Antibody Fv variants against a putative FMN-binding protein

The target is a putative bacterial FMN-binding protein related to pyridoxamine 5'-phosphate oxidase.

Target sequence: MDLTDALTWAAKRKHGVLITIRSDGRPQSSDIVYGIRDGLFEISVTNGRAKTANMRRDPRVVLHLTDPATWSYVSFDARAELSESTKRAGDATSDLMVDYYAAVAGEPHPDLGEYRQAMADEGRLLVRLTPTGAVGQVH

Starting Fv, numbered sequentially along each chain: VH: QVQLQQSGSEMARPGASVKLPCKASGDKSTEAVDHWVKQRHGHGPEWIGNIWFLTGDTNYAEKFKNKVTLTVDRSSRTVYMHLSRLTSEDSAVYYCTRLLLEDYKSYWGQGTSLTVSS VL: DILMTQTPLSLPVSLGDQASISCRSSQNLVSINGNTNLEWYLQRPGQSPKLLIYKVSNRYSGVPDRFSGSGSGTDFTLKISRVEAEDLGIYYCFQSTFLPMTFGGGTKLEIK

A model of the two together, with the target as the first chain:
Amino acid sequence: MDLTDALTWAAKRKHGVLITIRSDGRPQSSDIVYGIRDGLFEISVTNGRAKTANMRRDPRVVLHLTDPATWSYVSFDARAELSESTKRAGDATSDLMVDYYAAVAGEPHPDLGEYRQAMADEGRLLVRLTPTGAVGQVH
Amino acid sequence: QVQLQQSGSEMARPGASVKLPCKASGDKSTEAVDHWVKQRHGHGPEWIGNIWFLTGDTNYAEKFKNKVTLTVDRSSRTVYMHLSRLTSEDSAVYYCTRLLLEDYKSYWGQGTSLTVSS
Amino acid sequence: DILMTQTPLSLPVSLGDQASISCRSSQNLVSINGNTNLEWYLQRPGQSPKLLIYKVSNRYSGVPDRFSGSGSGTDFTLKISRVEAEDLGIYYCFQSTFLPMTFGGGTKLEIK
């Protein structure tokens, strides 16, 4: 499937299943919300979760998108790159998280100070997925 | 720490519409999914649908697709359930419940008692 | 829709008894990713449901260790090792593996 066409289709959606590789080589699925900026998928994860640890160890992932209403799906092969965790409100990662929120929600967070502090409290970080291929069927 | 504030009681006439709020307080993150549950007196709970707070995307049980619309107002941190074409069958307690993504923390509102009567 | 069938409908007990509640689903609840999103709730009179158990067997934060969940596939069990007065109410199983999400019919735990 043409990667540009797949990304155009994916840009109309915000939900998917992220598949990461466990230390024993088994796949692990997680429901995620994503945005797309500059042809990259962006997702918010917390530092202490299994999907995050899996991607730190092995950056190969699959992002699977389904639209049952149109009998459509696209599965992306991608490589994950992780930011630093948010350590304090106002750090560079908190800036990334503010931009991520605006991209996904379509509007800025109504209280940026509170949001930045929440990102620090949760140890949130941005993951960018660089797609390398796509397979699927879109209608 | 997260609290879901619902109105306590709502009254409506048959054929009318009503808008039930669920306001989150104490939630510093907006990465949550909100579910709505109907419970008629003397009956078990029934899942209506959900809304993803950040994206506004919704899912509905088929029974409720033409009755219910869920919306989000991020500035007020409020999710609304809109019920239309009310009948006596819509008289129930309606709960909102929030699941925070990744933390598996679950919070329930106290419920709104809706009475639909002539 | 996945039908969730609970037995018994009513479970009279004395305080200190062991209690066991069954939940059966009309379909296997294991998703393609291997997760089983089967939950147990307690609803005390006049209150909203409270989460006890998630993903079959994990106790929710603050839930006493006298509560345990088990099962797989279509058959699930909630056990209470020693019933206390605060445990009385109606128990519901709930599946969120498949849409629409569905509750069981309930089991009332009450004093003999």

All structures here are computed, and each reported effect rests on a prediction of the interface rather than a measurement.

Variant 1. Heavy-chain Ser29 to Glu, Leu101 to Ile and Asp103 to Asn, placed in the starting design, seem inconsequential for predicted binding. In CDR-H1, Ser29 grazes target Met119 and Glu122, while Glu29 finds no stable partner. In CDR-H3, Ile101 brushes target Asp31, and neutral Asn103 gives up the salt bridge to target Arg49. That bridge may be dispensable, unless another replacement offsets its loss. The starting design remains the template, the best design so far, on which each variant is built.

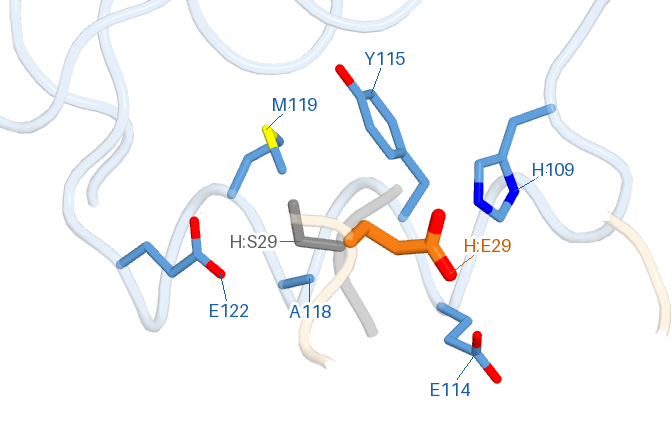
Heavy-chain Ser29 to Glu near target Tyr115, Met119 and Glu122, with the old side chain gray, the new one orange and target residues blue. These views use one predicted model apiece and draw its polar contacts as dashes; the description keeps to bonds found in a majority of the models.

Variant 2. If heavy-chain Lys28 to Glu and light-chain Asn33 to Arg are made, binding is likely to be poorer. In the template, Lys28 rests against target Ala118, and Asn33 of CDR-L1 meets target Ser29. The variant cannot be placed reliably, so its contacts are unknown. Glu28 may be repelled by target Glu114, Asp121 and Glu122, or the long arginine may crowd the target's strand. Neither replacement is kept.

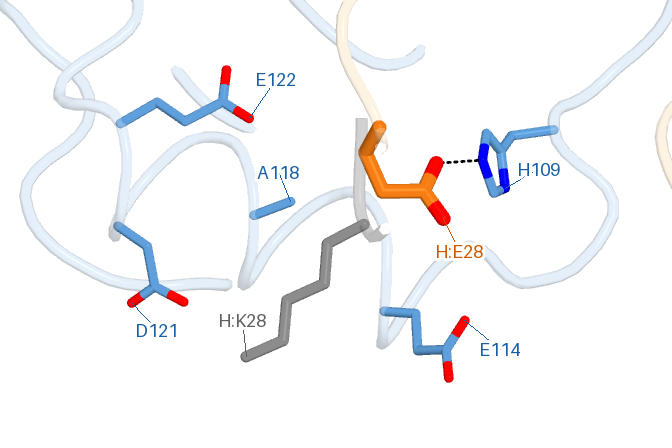
Heavy-chain Lys28 to Glu near target Glu114, Ala118 and Asp121.

Variant 3. Engineered into the template, heavy-chain Trp52 to Arg and Asp103 to Gly are predicted to loosen binding. Trp52 of CDR-H2 lies against target His15 and Val33, and Asp103 pairs with target Arg49. No dependable model of the new complex emerges. Since variant 1 tolerates losing the Asp103 bridge, exchanging a broad aromatic ring for a flexible, charged chain is the likelier cause, though glycine could also unsettle CDR-H3. The template stands.

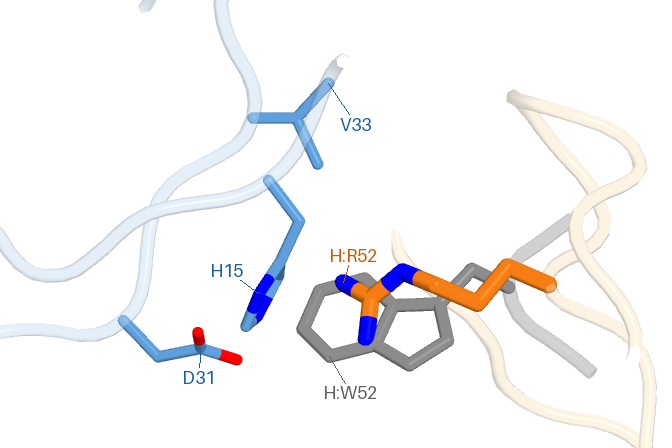
Heavy-chain Trp52 to Arg beside target His15, Asp31 and Val33.

Variant 4. Heavy-chain Asp27 to His, Leu54 to Asp and Glu102 to His appear strongly unfavorable to predicted binding. Asp27 only skims target Glu114, but Leu54 sits against target Tyr101 and Val104. Glu102 hydrogen-bonds to target Thr46 and Arg49 and forms a salt bridge with target Lys51. The variant's position is uncertain, but it plausibly pays both for putting a charge on a hydrophobic patch and for removing one from a basic site. It is set aside.

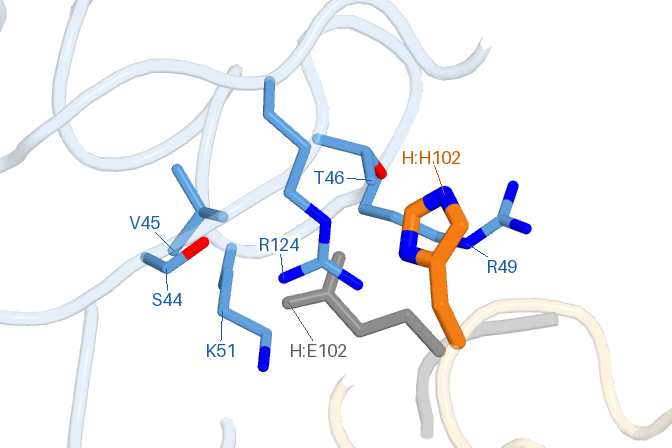
Heavy-chain Glu102 to His, laid onto the template's pose, near target Thr46, Arg49, Lys51 and Arg124.

Variant 5. With heavy-chain Glu31 to Arg and Thr55 to Asn, binding is expected to be much poorer. Glu31 forms a salt bridge with target Arg124. Thr55 fits against target Lys14, His15 and Val33 and hydrogen-bonds to the histidine. The prediction settles on no clear arrangement. Arg31 would face a like charge, and Asn55 lacks threonine's branched, partly nonpolar shape, so either could be responsible. The template is unchanged.

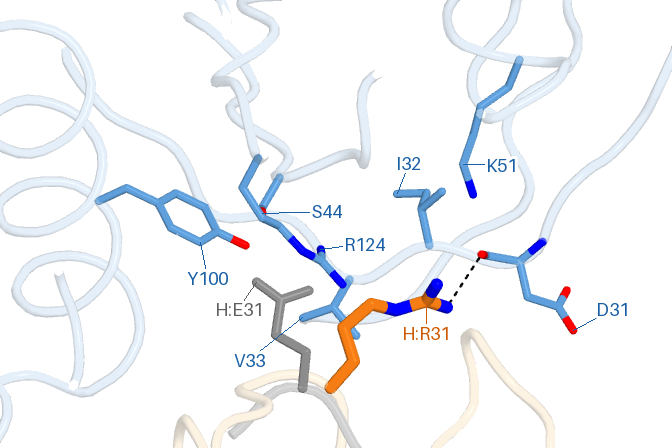
Heavy-chain Glu31 to Arg near target Ser44, Lys51 and Arg124.

Variant 6. Introducing heavy-chain Lys28 to Arg and Leu54 to Pro loosens predicted binding. The new contacts cannot be read with confidence. Arginine preserves the positive charge beside target Ala118, whereas proline constrains the CDR-H2 backbone and has less reach toward target Tyr101 and Val104. Proline is therefore the more plausible cause, and the pair is dropped.

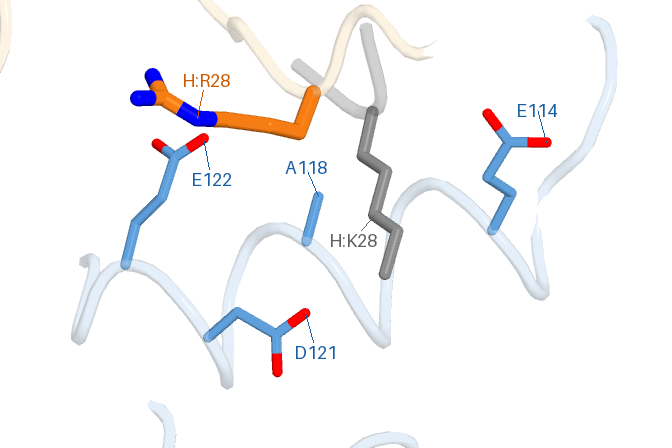
Heavy-chain Lys28 to Arg, laid onto the template's pose, near target Ala118 and Asp121.

Variant 7. Heavy-chain Asp27 to Trp, Leu54 to Tyr and Leu101 to Ala seem unfavorable to binding in the prediction, which leaves the Fv's placement unresolved. Of the old residues, only Leu54 has substantial target contact. Tyrosine may be too large for its spot against target Tyr101 and Val104, although the other replacements could alter their loops. None is retained.

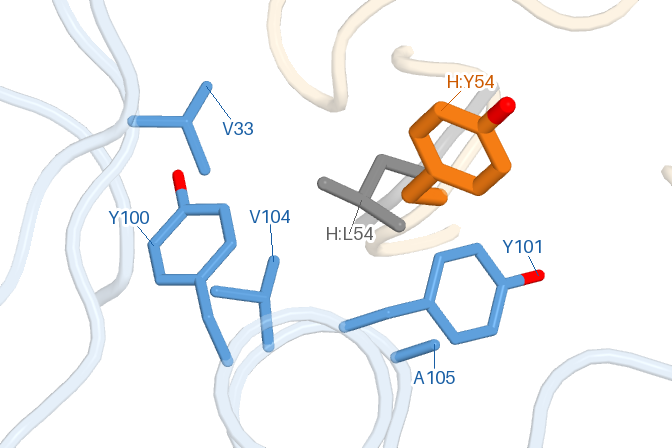
Heavy-chain Leu54 to Tyr beside target Tyr100, Tyr101 and Val104.

Variant 8. If heavy-chain Asp27 to Asn, Leu54 to Ser and Asp103 to Asn are made, binding is likely to be much poorer. No trustworthy complex is obtained. Asn103 is tolerated in variant 1 and Asp27 is peripheral, which points tentatively to Ser54, too small and polar to cover the target's hydrophobic patch as leucine does. The starting design is still the template.

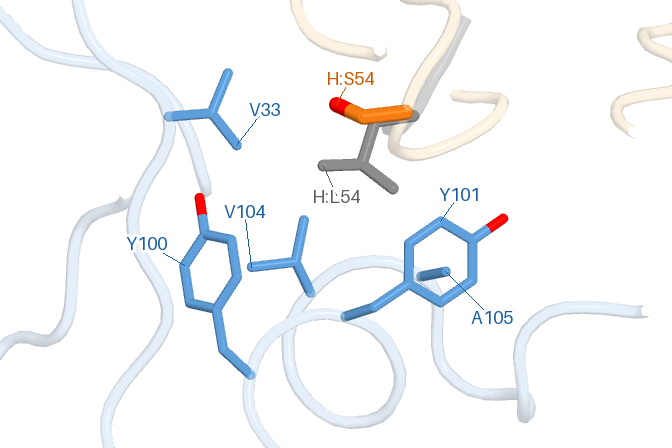
Heavy-chain Leu54 to Ser beside target Tyr101, Val104 and Ala105.

Variant 9. Built into the template, heavy-chain Lys28 to Arg and light-chain Ile32 to Ser are predicted to tighten binding greatly. Arg28 keeps the contact with target Ala118 and adds a salt bridge to target Asp121. In CDR-L1, Ile32 has no lasting partner, whereas the Ser32 hydroxyl hydrogen-bonds to target His64. Heavy-chain Glu102 also gains a salt bridge to target Arg124. Either replacement could drive the gain, and Arg28's presence here supports blaming proline in variant 6. This becomes the template.

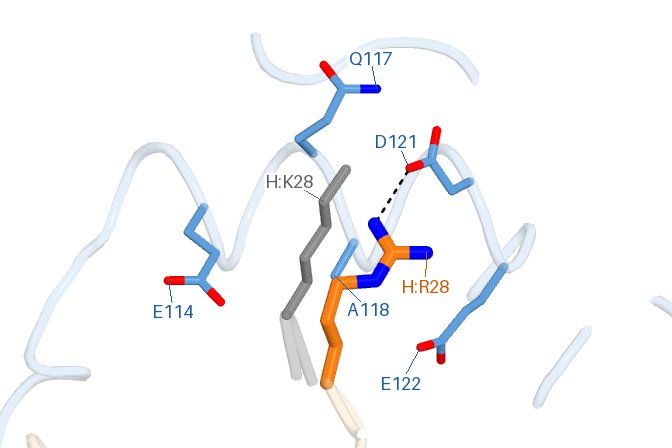
Heavy-chain Lys28 to Arg near target Ala118, Asp121 and Glu122.

Variant 10. Heavy-chain Thr55 to Tyr and Glu102 to Leu, with light-chain Ser32 to Leu, appear highly unfavorable to predicted binding. The variant has no reliable docking position. Leucine cannot reproduce Glu102's bonds to target Thr46, Lys51 and Arg124, or Ser32's bond to target His64, and Tyr55 adds bulk beside target Lys14. Each could contribute, and variant 9 remains the template.

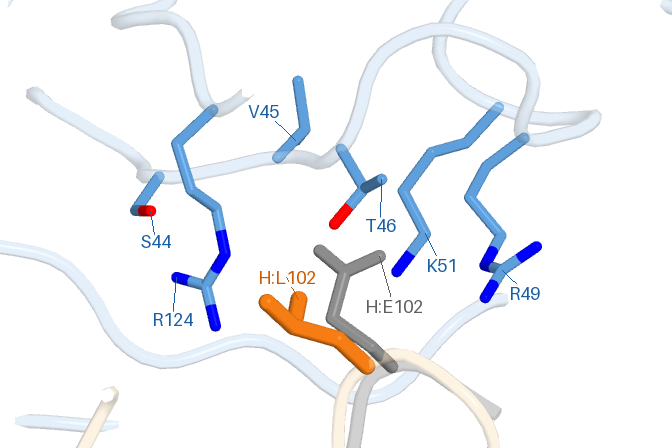
Heavy-chain Glu102 to Leu near target Thr46, Lys51 and Arg124.

Variant 11. With heavy-chain Arg28 to Lys and light-chain Asn33 to Ser, binding is expected to be poorer. Lys28 loses the contacts with target Ala118 and Asp121 and only grazes target Glu114. Asn33 now leans on target His64, which the shorter Ser33 hardly reaches. In this setting, neither residue seems to find a substitute for what it gives up. The pair is not adopted.

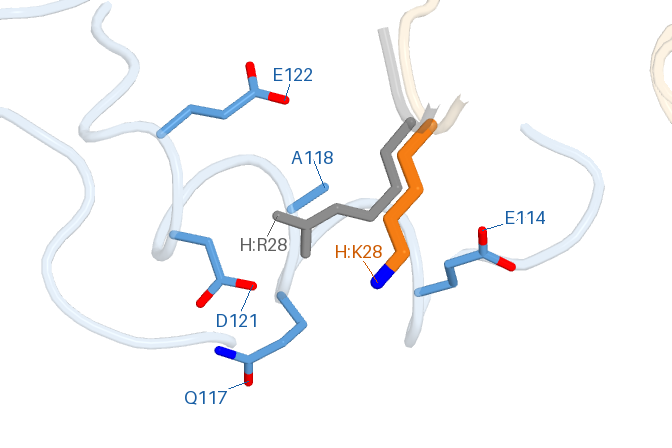
Heavy-chain Arg28 to Lys near target Glu114, Ala118 and Asp121.

Variant 12. Introduced together, heavy-chain Asp103 to Thr and light-chain Asn35 to Thr tighten predicted binding. Position 103 only brushes target Arg49 before and after, while Thr35 loses asparagine's hydrogen bond to target Ser29. Heavy-chain Glu31 also loses a hydrogen bond to target Tyr100, and heavy-chain Glu102 its bridge to target Arg124. The contacts do not explain the improvement. Both threonines enter the template.

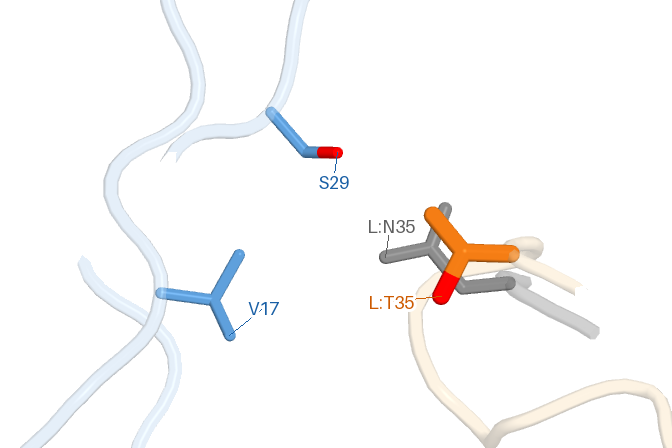
Light-chain Asn35 to Thr beside target Val17 and Ser29.

Variant 13. Heavy-chain Thr30 to Pro, with light-chain Asn33 to Ser and Tyr60 to His, seems favorable to predicted binding. Pro30 maintains the contact with target Tyr101, and neighboring heavy-chain Ser29 gains a hydrogen bond to target Arg124, perhaps because proline reshapes CDR-H1. Unlike in variant 11, Ser33 nestles against target Val17 and His64, suggesting that its fit depends on the surrounding residues. Position 60 in CDR-L2 has no steady target contact with either side chain. All three are carried forward.

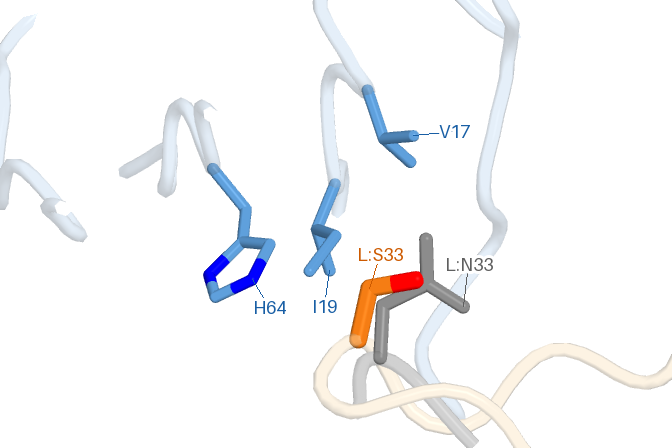
Light-chain Asn33 to Ser near target Val17, Ile19 and His64.

Variant 14. If heavy-chain Arg28 to Lys and Phe53 to Tyr are made along with light-chain Ser31 to Gly, binding is likely to be better. Lys28 gives up the bridge to target Asp121 but now rests on target Glu114, with a backbone hydrogen bond to target His109. Heavy-chain Ser29 trades target Arg124 for Tyr115 and Glu122, and heavy-chain Glu31 gains a hydrogen bond to target Ser44. Heavy-chain Pro30 and Ser75 leave target Tyr101 and Pro110, respectively. Tyr53 and Gly31 make no steady contact, so any effect is probably indirect. CDR-H1 appears to resettle, which may be why lysine suits this variant better than variant 11. All three replacements are kept.

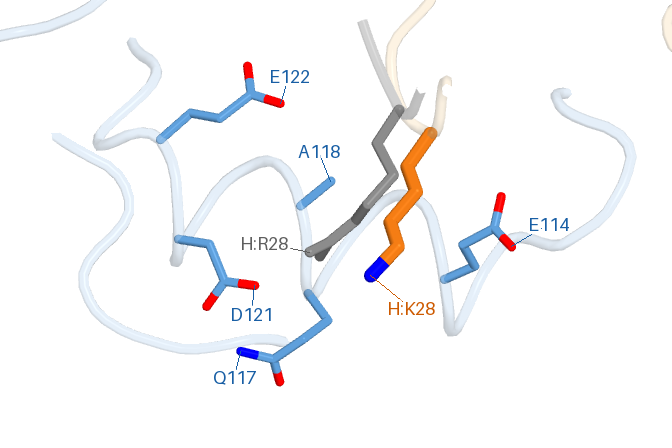
Heavy-chain Arg28 to Lys near target Glu114, Ala118 and Asp121.

Variant 14 is the best design overall, with a confidently modelled interface and predicted binding far better than at the start.

Final Fv: VH: QVQLQQSGSEMARPGASVKLPCKASGDKSPEAVDHWVKQRHGHGPEWIGNIWYLTGDTNYAEKFKNKVTLTVDRSSRTVYMHLSRLTSEDSAVYYCTRLLLETYKSYWGQGTSLTVSS VL: DILMTQTPLSLPVSLGDQASISCRSSQNLVGSSGTTNLEWYLQRPGQSPKLLIYKVSNRHSGVPDRFSGSGSGTDFTLKISRVEAEDLGIYYCFQSTFLPMTFGGGTKLEIK

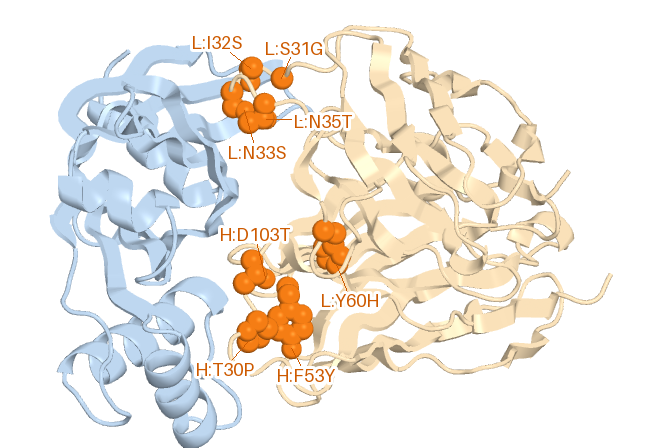
The final complex, with the target pale blue, the Fv pale orange and side chains that differ from the start as orange spheres.

The predictions favor acidic heavy-chain Glu31 and Glu102 facing target Arg124 and Lys51, with hydrogen bonds to target Ser44 and Thr46. They favor aromatic heavy-chain Trp52 over target His15 and Val33, aliphatic Leu54 against target Tyr101 and Val104, and compact Thr55 beside target Lys14. Every variant altering one of these five fares worse, though always alongside other replacements.

The target's acidic flank appears to suit lysine or arginine at heavy-chain 28, depending on context. Heavy-chain framework Arg74 and Arg77, never varied, pair with target Glu107 and Glu114. Near target His64 and Val17, the favored designs carry small polar serines at light-chain 32 and 33, while heavy-chain 103 needs no negative charge. The predictions argue against reversing charges at heavy-chain 28 or 31, removing the acid at 102, placing polar, bulky or backbone-constraining residues at 54, and enlarging light-chain 32 or 33.